Client: Which surface of the target does this nanobody cover?

Consultant: The target is a cupin domain-containing protein from Pseudomonadota, and the binder starts out against its N-terminal strand, the following loop and a patch near the C-terminus.

Client: The target sequence is MLVYECPAGFGPVRHLHRDDDEILLMERGTIAVWTPLECRTAGPGDVVMLPKGVPHAWRSYGDERVRFQVIVTPGEFEPFFERIVERNLTLADQAELVTVASEAGMDIIGPALNDEEVAAIRAGGRV

The starting nanobody, numbered sequentially rather than by an antibody scheme, is QVQLVESGGGVVQTGDSLMLSCTVSGHTFSSLNLGWFRQTPRKQREFVAAIMPGGELLIYGNSVKGRFTVSRDNAKNMVYLRMNSLKPEDTAVYFCAVSLNKYSYSITESKVDYWGQGTQVTVSS

Folding the sequences together gives this model.
């Protein structure tokens, strides 16, 4: 179990893990969460499940520093919503990113959530 | 190649504070995922803390949360570990670590690309 801390407005690129499921246990602050099939927000006390093979990203927002715990397990979350998500960066970006991420068991599929996307998710939409 | 040199280890008392430093030689320090691991005899190396390239995402092992703080100084090519409220259980060899995958938000021993030589921290009861 790991403890993640970051300021508001931070988030990873859109990616998936080939072999690991992740469970986020929200402790402080809020995040917007994206998957191809579902977008949601999460705040203190919420649980976010990110199965292996499902593309995802999150981004913190609001005025508080964010803290959440992450549990990483070998995957048992082979869900129906791991449908293929189209992802392509430029050839130069894609080649370098694929090489580094592939060695780490991770596929990068798109950019981080931007402010407009976070606002849409907070309003109940999808991006 | 990336080279890592730790400093700041030593013998301290329970409840003391200590700051470890790691000088990272090589290019593109600002793009490195930097971390700290520790090892006691007869145990696997344990993740302690990590800091992402932008300095925004901080990651801690559960055993050190609230007591340890990781930071980086890109101008000096240094990563730090401030250890407060030290306990005898914190006695270990502490290793500076580098991962080249700036997009990894999970740091395990197998994902570390370069290790320092380690510095001993001993906390007396």
């Amino acid at each position: 179990m790991l403890v993640y801390e970051c300021p508001a407005g931070f988030g990873p690129v859109r990616h998936l893990h080939r072999d690991d499921d992740e469970i986020l246990l929200m402790e402080r602050g809020t995040i917007a969460v994206w998957t191809p099939l579902e977008c949601r927000t999460a705040g203190p006390g919420d649980v976010v499940m990110l199965p292996k093979g499902v593309p995802h990203a999150w981004r913190s927002y609001g005025d508080e520093r964010v803290r959440f715990q992450v549990i990483v397990t070998p995957g048992e979350f082979e869900p129906f919503f791991e449908r293929i998500v189209e992802r392509n960066l430029t050839l130069a970006d894609q080649a370098e990113l694929v090489t580094v991420a592939s060695e780490a068991g991770m596929d990068i599929i798109g950019p981080a959530l931007n402010d407009e996307e976070v606002a849409a998710i907070r309003a109940g939409g999808r991006v | 190649q990336v080279q890592l040199v730790e400093s700041g280890g030593g013998v301290v008392q329970t409840g003391d504070s200590l700051m470890l430093s790691c000088t990272v030689s090589g290019h593109t320090f600002s793009s490195l995922n930097l971390g700290w691991f520790r090892q006691t005899p007869r145990k696997q190396r344990e993740f302690v803390a990590a800091i992402m390239p932008g300095g925004e995402l901080l990651i801690y092992g559960n055993s050190v949360k609230g007591r340890f703080t990781v930071s980086r100084d890109n101008a000096k090519n240094m990563v730090y570990l401030r250890m407060n409220s030290l306990k005898p259980e914190d006695t270990a060899v502490y290793f500076c670590a580098v991962s080249l995958n700036k997009y990894s938000y999970s740091i395990t021993e197998s994902k570390v690309d370069y290790w320092g030589q380690g510095t001993q921290v001993t906390v007396s009861s």

Consultant: All structures and outcomes here come from a model, so they are plausible but untested. Each trial is compared with the baseline, the best design so far.

Client: What do S104N and I107T do in CDR3?

Consultant: Binder Ser104 grazes target Met106, and Ile107 has no stable partner. Predicted binding is improved, and both replacements enter the baseline. The pose shifts: Asn104 brushes target Pro79 and Arg83, while Thr107 rests against target Glu78. Binder Tyr103 leaves target Val13 and Ile108 to hydrogen-bond with Glu96, and binder Tyr105 loses its bond to target Tyr4. The gain may come from this repositioning, though neither replacement is isolated.

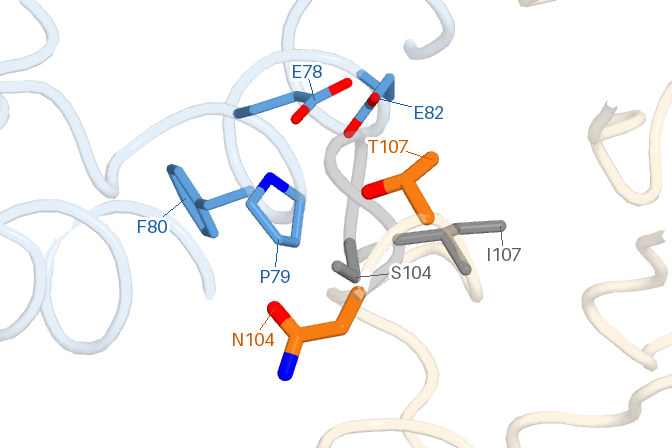
S104N and I107T near target Glu78, Pro79 and Phe80, overlaid on the new pose, with old side chains gray, new ones orange and target residues blue. Dashes in these pictures mark polar contacts in a single prediction; the description keeps to bonds found in a majority of the models.

Client: What about I59P with T107R?

Consultant: Ile59 in CDR2 contacts target Leu2, Tyr4 and Glu82, and Thr107 meets target Glu78. The predicted loss is large. No reliable pose emerges, but proline could distort the pairing of CDR2 with the target's first strand.

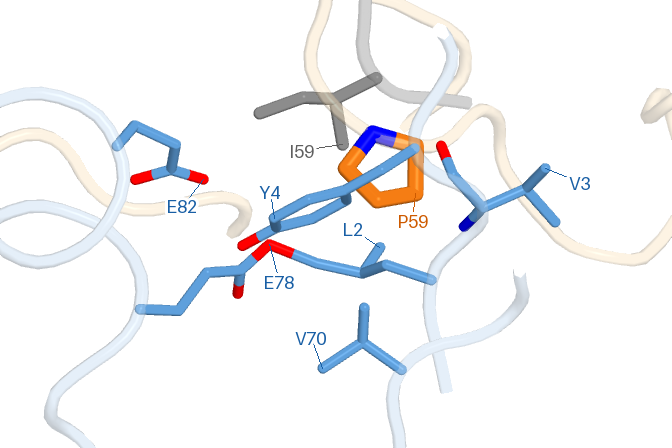
I59P overlaid on the earlier pose, near target Leu2, Val3 and Tyr4.

Client: And K102P with T108G?

Consultant: In CDR3, Lys102 forms a salt bridge with target Glu96 and a backbone hydrogen bond to target Arg83, while Thr108 has no lasting contact. The modelled interface deteriorates sharply. The binder moves, neither new residue engages, and its Tyr103 loses target Glu96. Removing the charge and altering loop flexibility may both contribute.

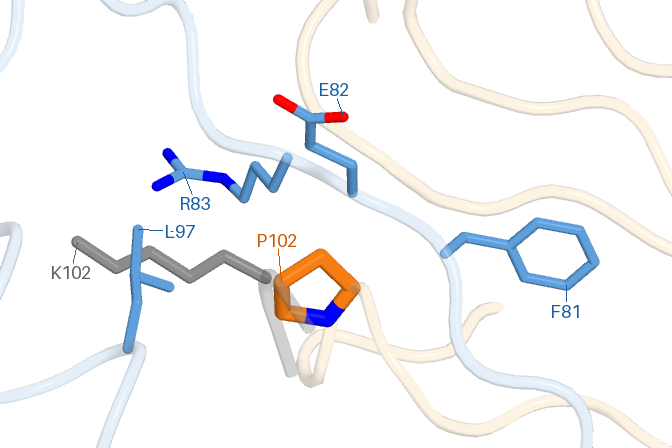
K102P overlaid on the new pose, near target Phe81, Glu82 and Arg83.

Client: How do S31T and L57W fare?

Consultant: Ser31 in CDR1 has no regular partner, and Leu57 in CDR2 lies against target Tyr4, Phe10 and Glu82. Predicted binding is greatly reduced. Thr31 stays uninvolved, while Trp57 keeps leucine's partners and adds target Cys6 and Trp58. Those contacts do not explain the loss.

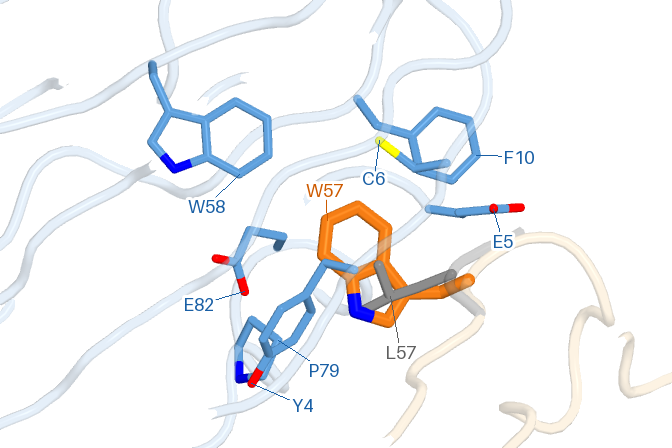
L57W beside target Tyr4, Cys6, Phe10 and Trp58.

Client: What happens with L58F and Y103R?

Consultant: Binder Leu58 pairs its backbone with target Glu5. Binder Tyr103 sits among target Phe80, Arg83, Glu96, Leu97 and Val100, hydrogen-bonding to Glu96. The predicted effect is strongly negative. The model cannot place the binder with confidence. Arginine may suit that partly hydrophobic pocket poorly, although Phe58 could also be responsible.

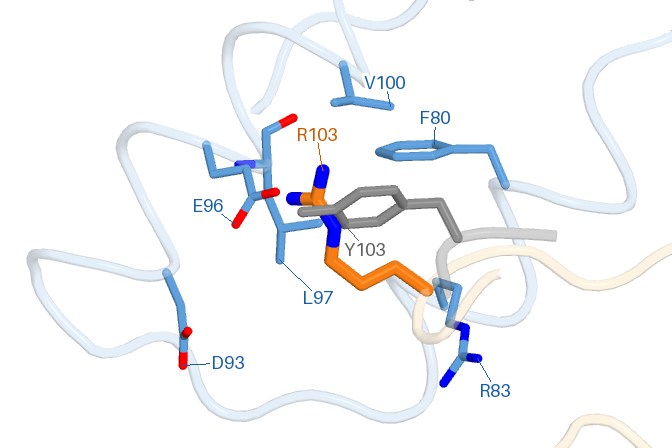
Y103R overlaid on the earlier pose, among target Phe80, Arg83, Glu96 and Leu97.

Client: Suppose the replacements are K102E and N104D?

Consultant: Binder Lys102 bonds to target Glu96 and Arg83, and Asn104 skims target Pro79 and Arg83. The result is a large predicted loss. Neither new side chain finds a partner, the pose changes, and binder Tyr103 lets go of target Glu96 and Leu97. Nearby target glutamates probably repel the added negative charge.

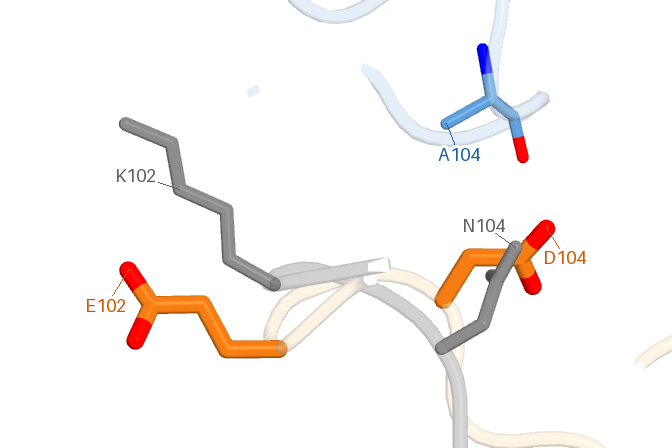
K102E and N104D overlaid on the new pose, with target Ala104.

Client: What about E56S with Y103H?

Consultant: Glu56 in CDR2 leans on target Pro7 and Phe10, while Tyr103 fills its pocket beside target Glu96. Predicted binding is markedly reduced. Ser56 keeps both contacts and binder Asn104 gains target Phe80, but His103 merely grazes Phe80. The smaller, more polar ring seems unable to fill the pocket.

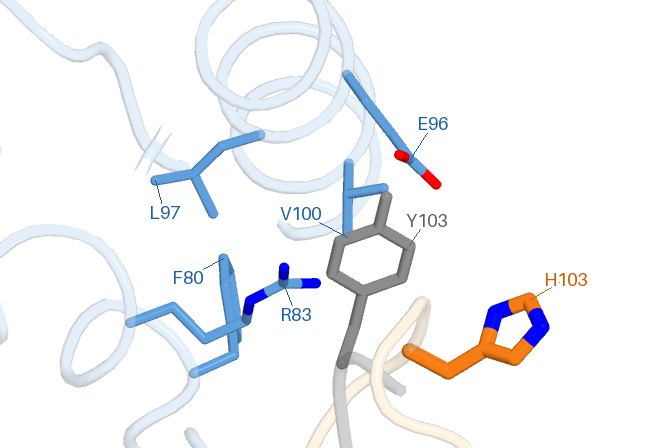
Y103H near target Phe80, Glu96, Leu97 and Val100.

Client: And S31T with I59L?

Consultant: Binder Ser31 has no stable contact, and Ile59 touches target Leu2, Tyr4 and Glu82. The modelled interface deteriorates badly. Leu59 keeps Tyr4 and trades the others for target Pro79, while binder Glu56 and Asn104 gain target Arg65 and Phe80, respectively. Isoleucine's branching may suit the strand better, but Thr31, though still without a partner, cannot be ruled out.

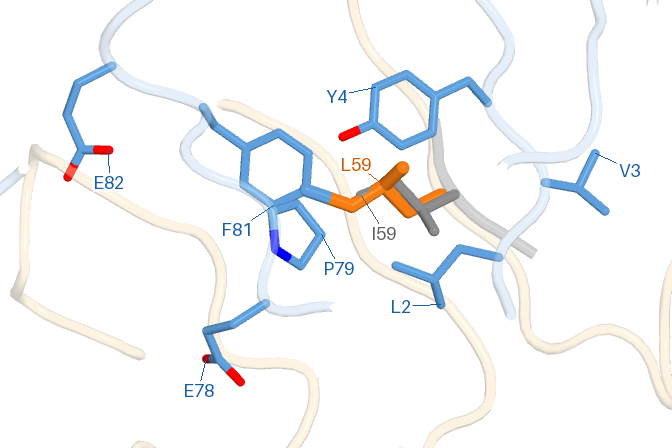
I59L near target Leu2, Tyr4, Pro79 and Glu82.

Client: How do S31D and N104Q fare?

Consultant: Binder Ser31 is unengaged, and Asn104 only brushes target Pro79 and Arg83. The predicted effect is positive, so both join the baseline. Gln104 hydrogen-bonds to the backbone of target Glu78 and lies against Glu78 and Phe80. Binder Tyr105 and Thr107 gain backbone hydrogen bonds with target Pro79 and Glu78, respectively. Glutamine's extra reach plausibly secures the loop. Asp31 makes no steady contact, but its share is not isolated.

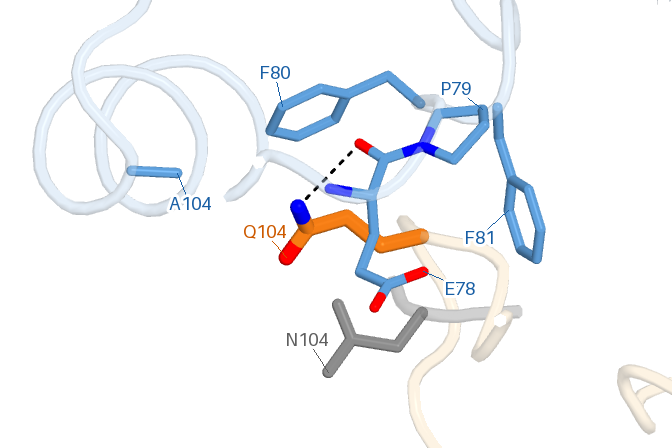
N104Q beside target Glu78, Pro79 and Phe80.

Client: What do Y103M and Y105P do?

Consultant: Binder Tyr103 occupies its pocket, bonding to target Glu96 and the Phe81 backbone. Binder Tyr105 covers target Pro79 and Phe81, with a backbone bond to Pro79. Predicted binding is reduced. Met103 retains only Phe80 and Leu97, Pro105 only touches Pro79, and binder Lys102 loses its salt bridge. Methionine lacks tyrosine's ring and hydroxyl, and proline lacks a backbone NH, which likely explains the missing contacts.

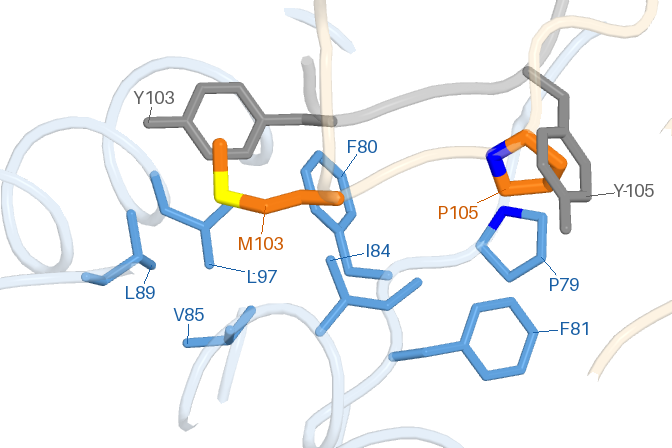
Y103M and Y105P near target Pro79, Phe80, Phe81 and Leu97.

Client: What about L57F with I59F?

Consultant: Binder Leu57 meets target Tyr4 and Phe10, and Ile59 meets target Leu2, Tyr4 and Pro79. The predicted loss is severe. No dependable pose results, perhaps because two rings crowd the space around Tyr4.

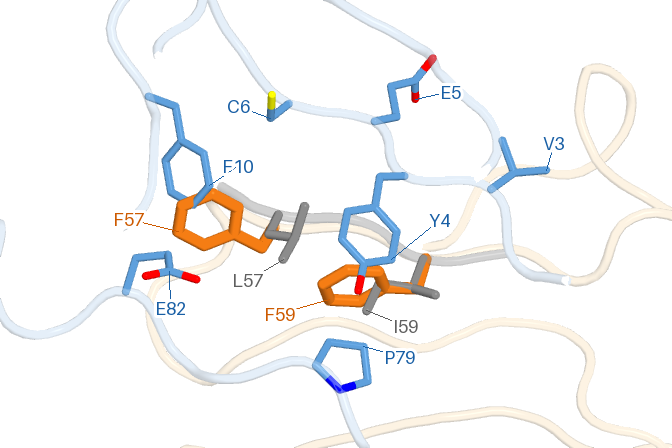
L57F and I59F overlaid on the earlier pose, near target Tyr4, Phe10 and Pro79.

Client: And K102P with Q104N?

Consultant: Binder Lys102 pairs with target Glu96, and Gln104 holds target Glu78 and Phe80. The modelled interface deteriorates. Pro102 just reaches target Glu82, Asn104 skims Phe80, and the binder's tyrosines lose their hydrogen bonds to target Glu96 and Pro79. Binder Tyr60 gains target Glu5, but binder Glu56 nears the like-charged target Glu86. Losing both charge and reach probably loosens CDR3.

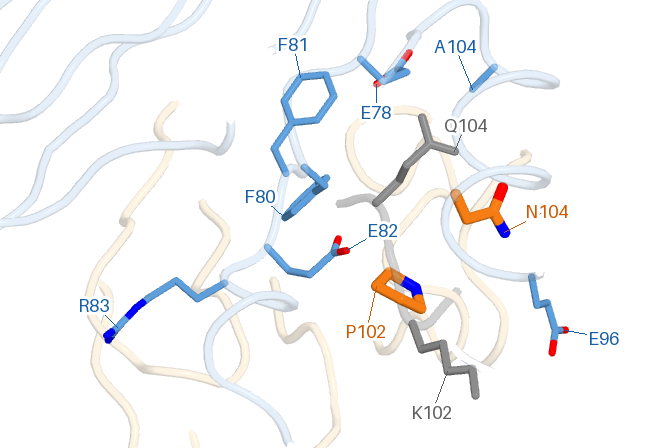
Q104N and K102P near target Glu78, Phe80, Glu82 and Glu96.

Client: What happens with N33D and S106A?

Consultant: Asn33 in CDR1 rests on target Phe81, and Ser106 in CDR3 lightly touches target Glu78. Predicted binding is greatly reduced. Both contacts vanish and the pose shifts. Binder Tyr103 leaves target Phe80 for Val13, Met106 and Ile108, binder Ile59 loses target Pro79, and the Lys102 salt bridge breaks. A charge beside hydrophobic Phe81 may be unfavorable.

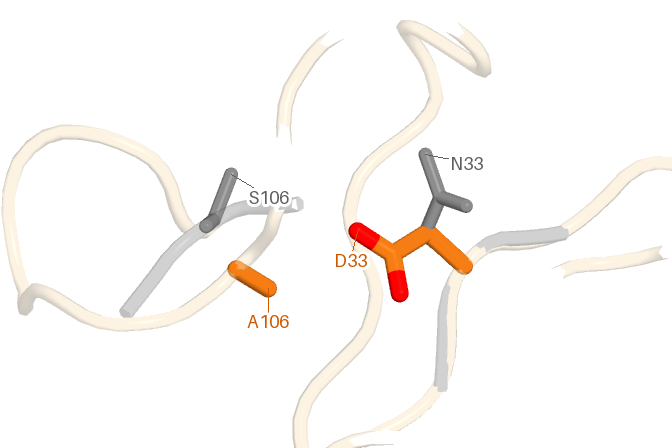
N33D and S106A overlaid on the new pose, with no target residue close enough to draw.

Client: How about I59P with S106W?

Consultant: Binder Ile59 contacts target Leu2, Tyr4 and Pro79, while Ser106 grazes target Glu78. The predicted effect is strongly negative. As with the earlier Pro59 variant, the placement is uncertain, which casts suspicion on proline without clearing the bulky tryptophan.

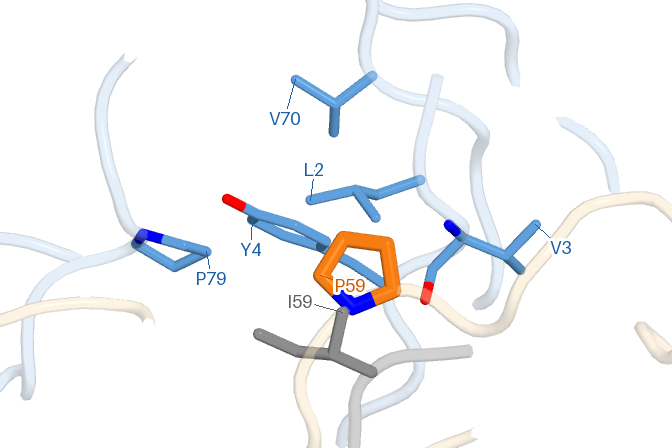
I59P overlaid on the earlier pose, near target Leu2, Tyr4 and Pro79.

Client: And E56I with T108S?

Consultant: Binder Glu56 lies against target Pro7 and Phe10, and Thr108 now hydrogen-bonds to target Glu78. This brings a large predicted loss. With no trustworthy pose, the cause is unclear.

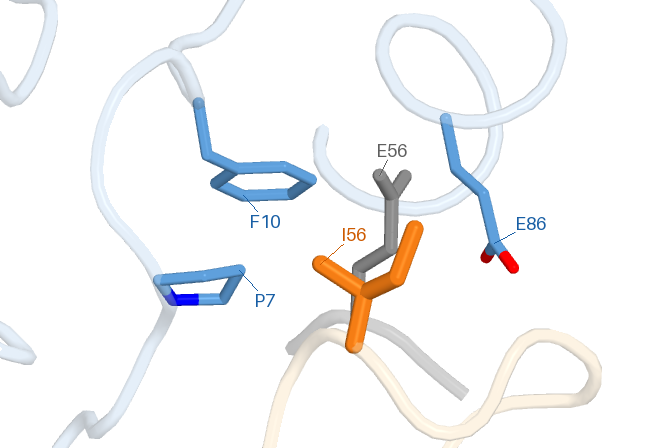
E56I overlaid on the earlier pose, near target Pro7, Phe10 and Glu86.

Client: Which design is best overall?

Consultant: The one carrying S31D, S104Q and I107T. Its modelled interface is confident, and its predicted binding is greatly improved over the start. Its sequence is QVQLVESGGGVVQTGDSLMLSCTVSGHTFSDLNLGWFRQTPRKQREFVAAIMPGGELLIYGNSVKGRFTVSRDNAKNMVYLRMNSLKPEDTAVYFCAVSLNKYQYSTTESKVDYWGQGTQVTVSS

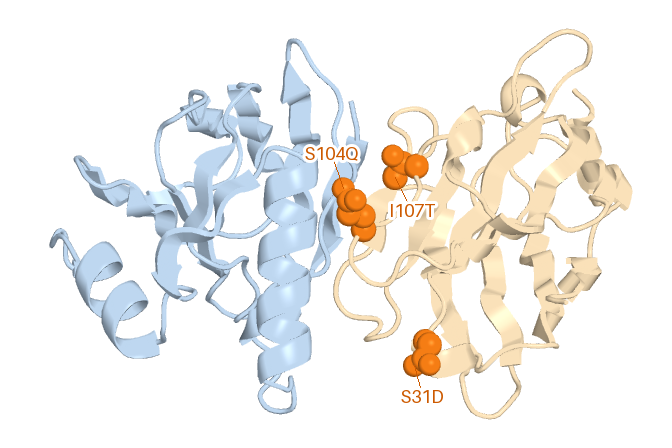
The final complex, with the target pale blue, the binder pale orange and side chains that differ from the start as orange spheres.

Client: So what does this target want from a binder?

Consultant: The predictions favor two anchoring regions. In the first, the backbones of binder Leu58 and Tyr60 pair with target Glu5 and Val3. Medium-sized aliphatic side chains, binder Leu57 and Ile59, flank target Tyr4, and framework Lys65 forms a salt bridge with target Glu27.

In the second, CDR3 grips the target's Glu78 to Phe81 loop and the neighboring helices. The predictions favor a positive charge at binder position 102 for target Glu96, and an aromatic ring with a hydroxyl at 103. They also favor a long, neutral amide at 104, tyrosine with its free backbone NH at 105, and threonines at 107 and 108 to hydrogen-bond with target Glu78.

They disfavor proline at binder positions 59, 102 and 105, rings at 57 and 59, acidic residues at 33, 102 and 104, and replacing Tyr103. Since every trial changes two residues, each single-position preference remains an inference.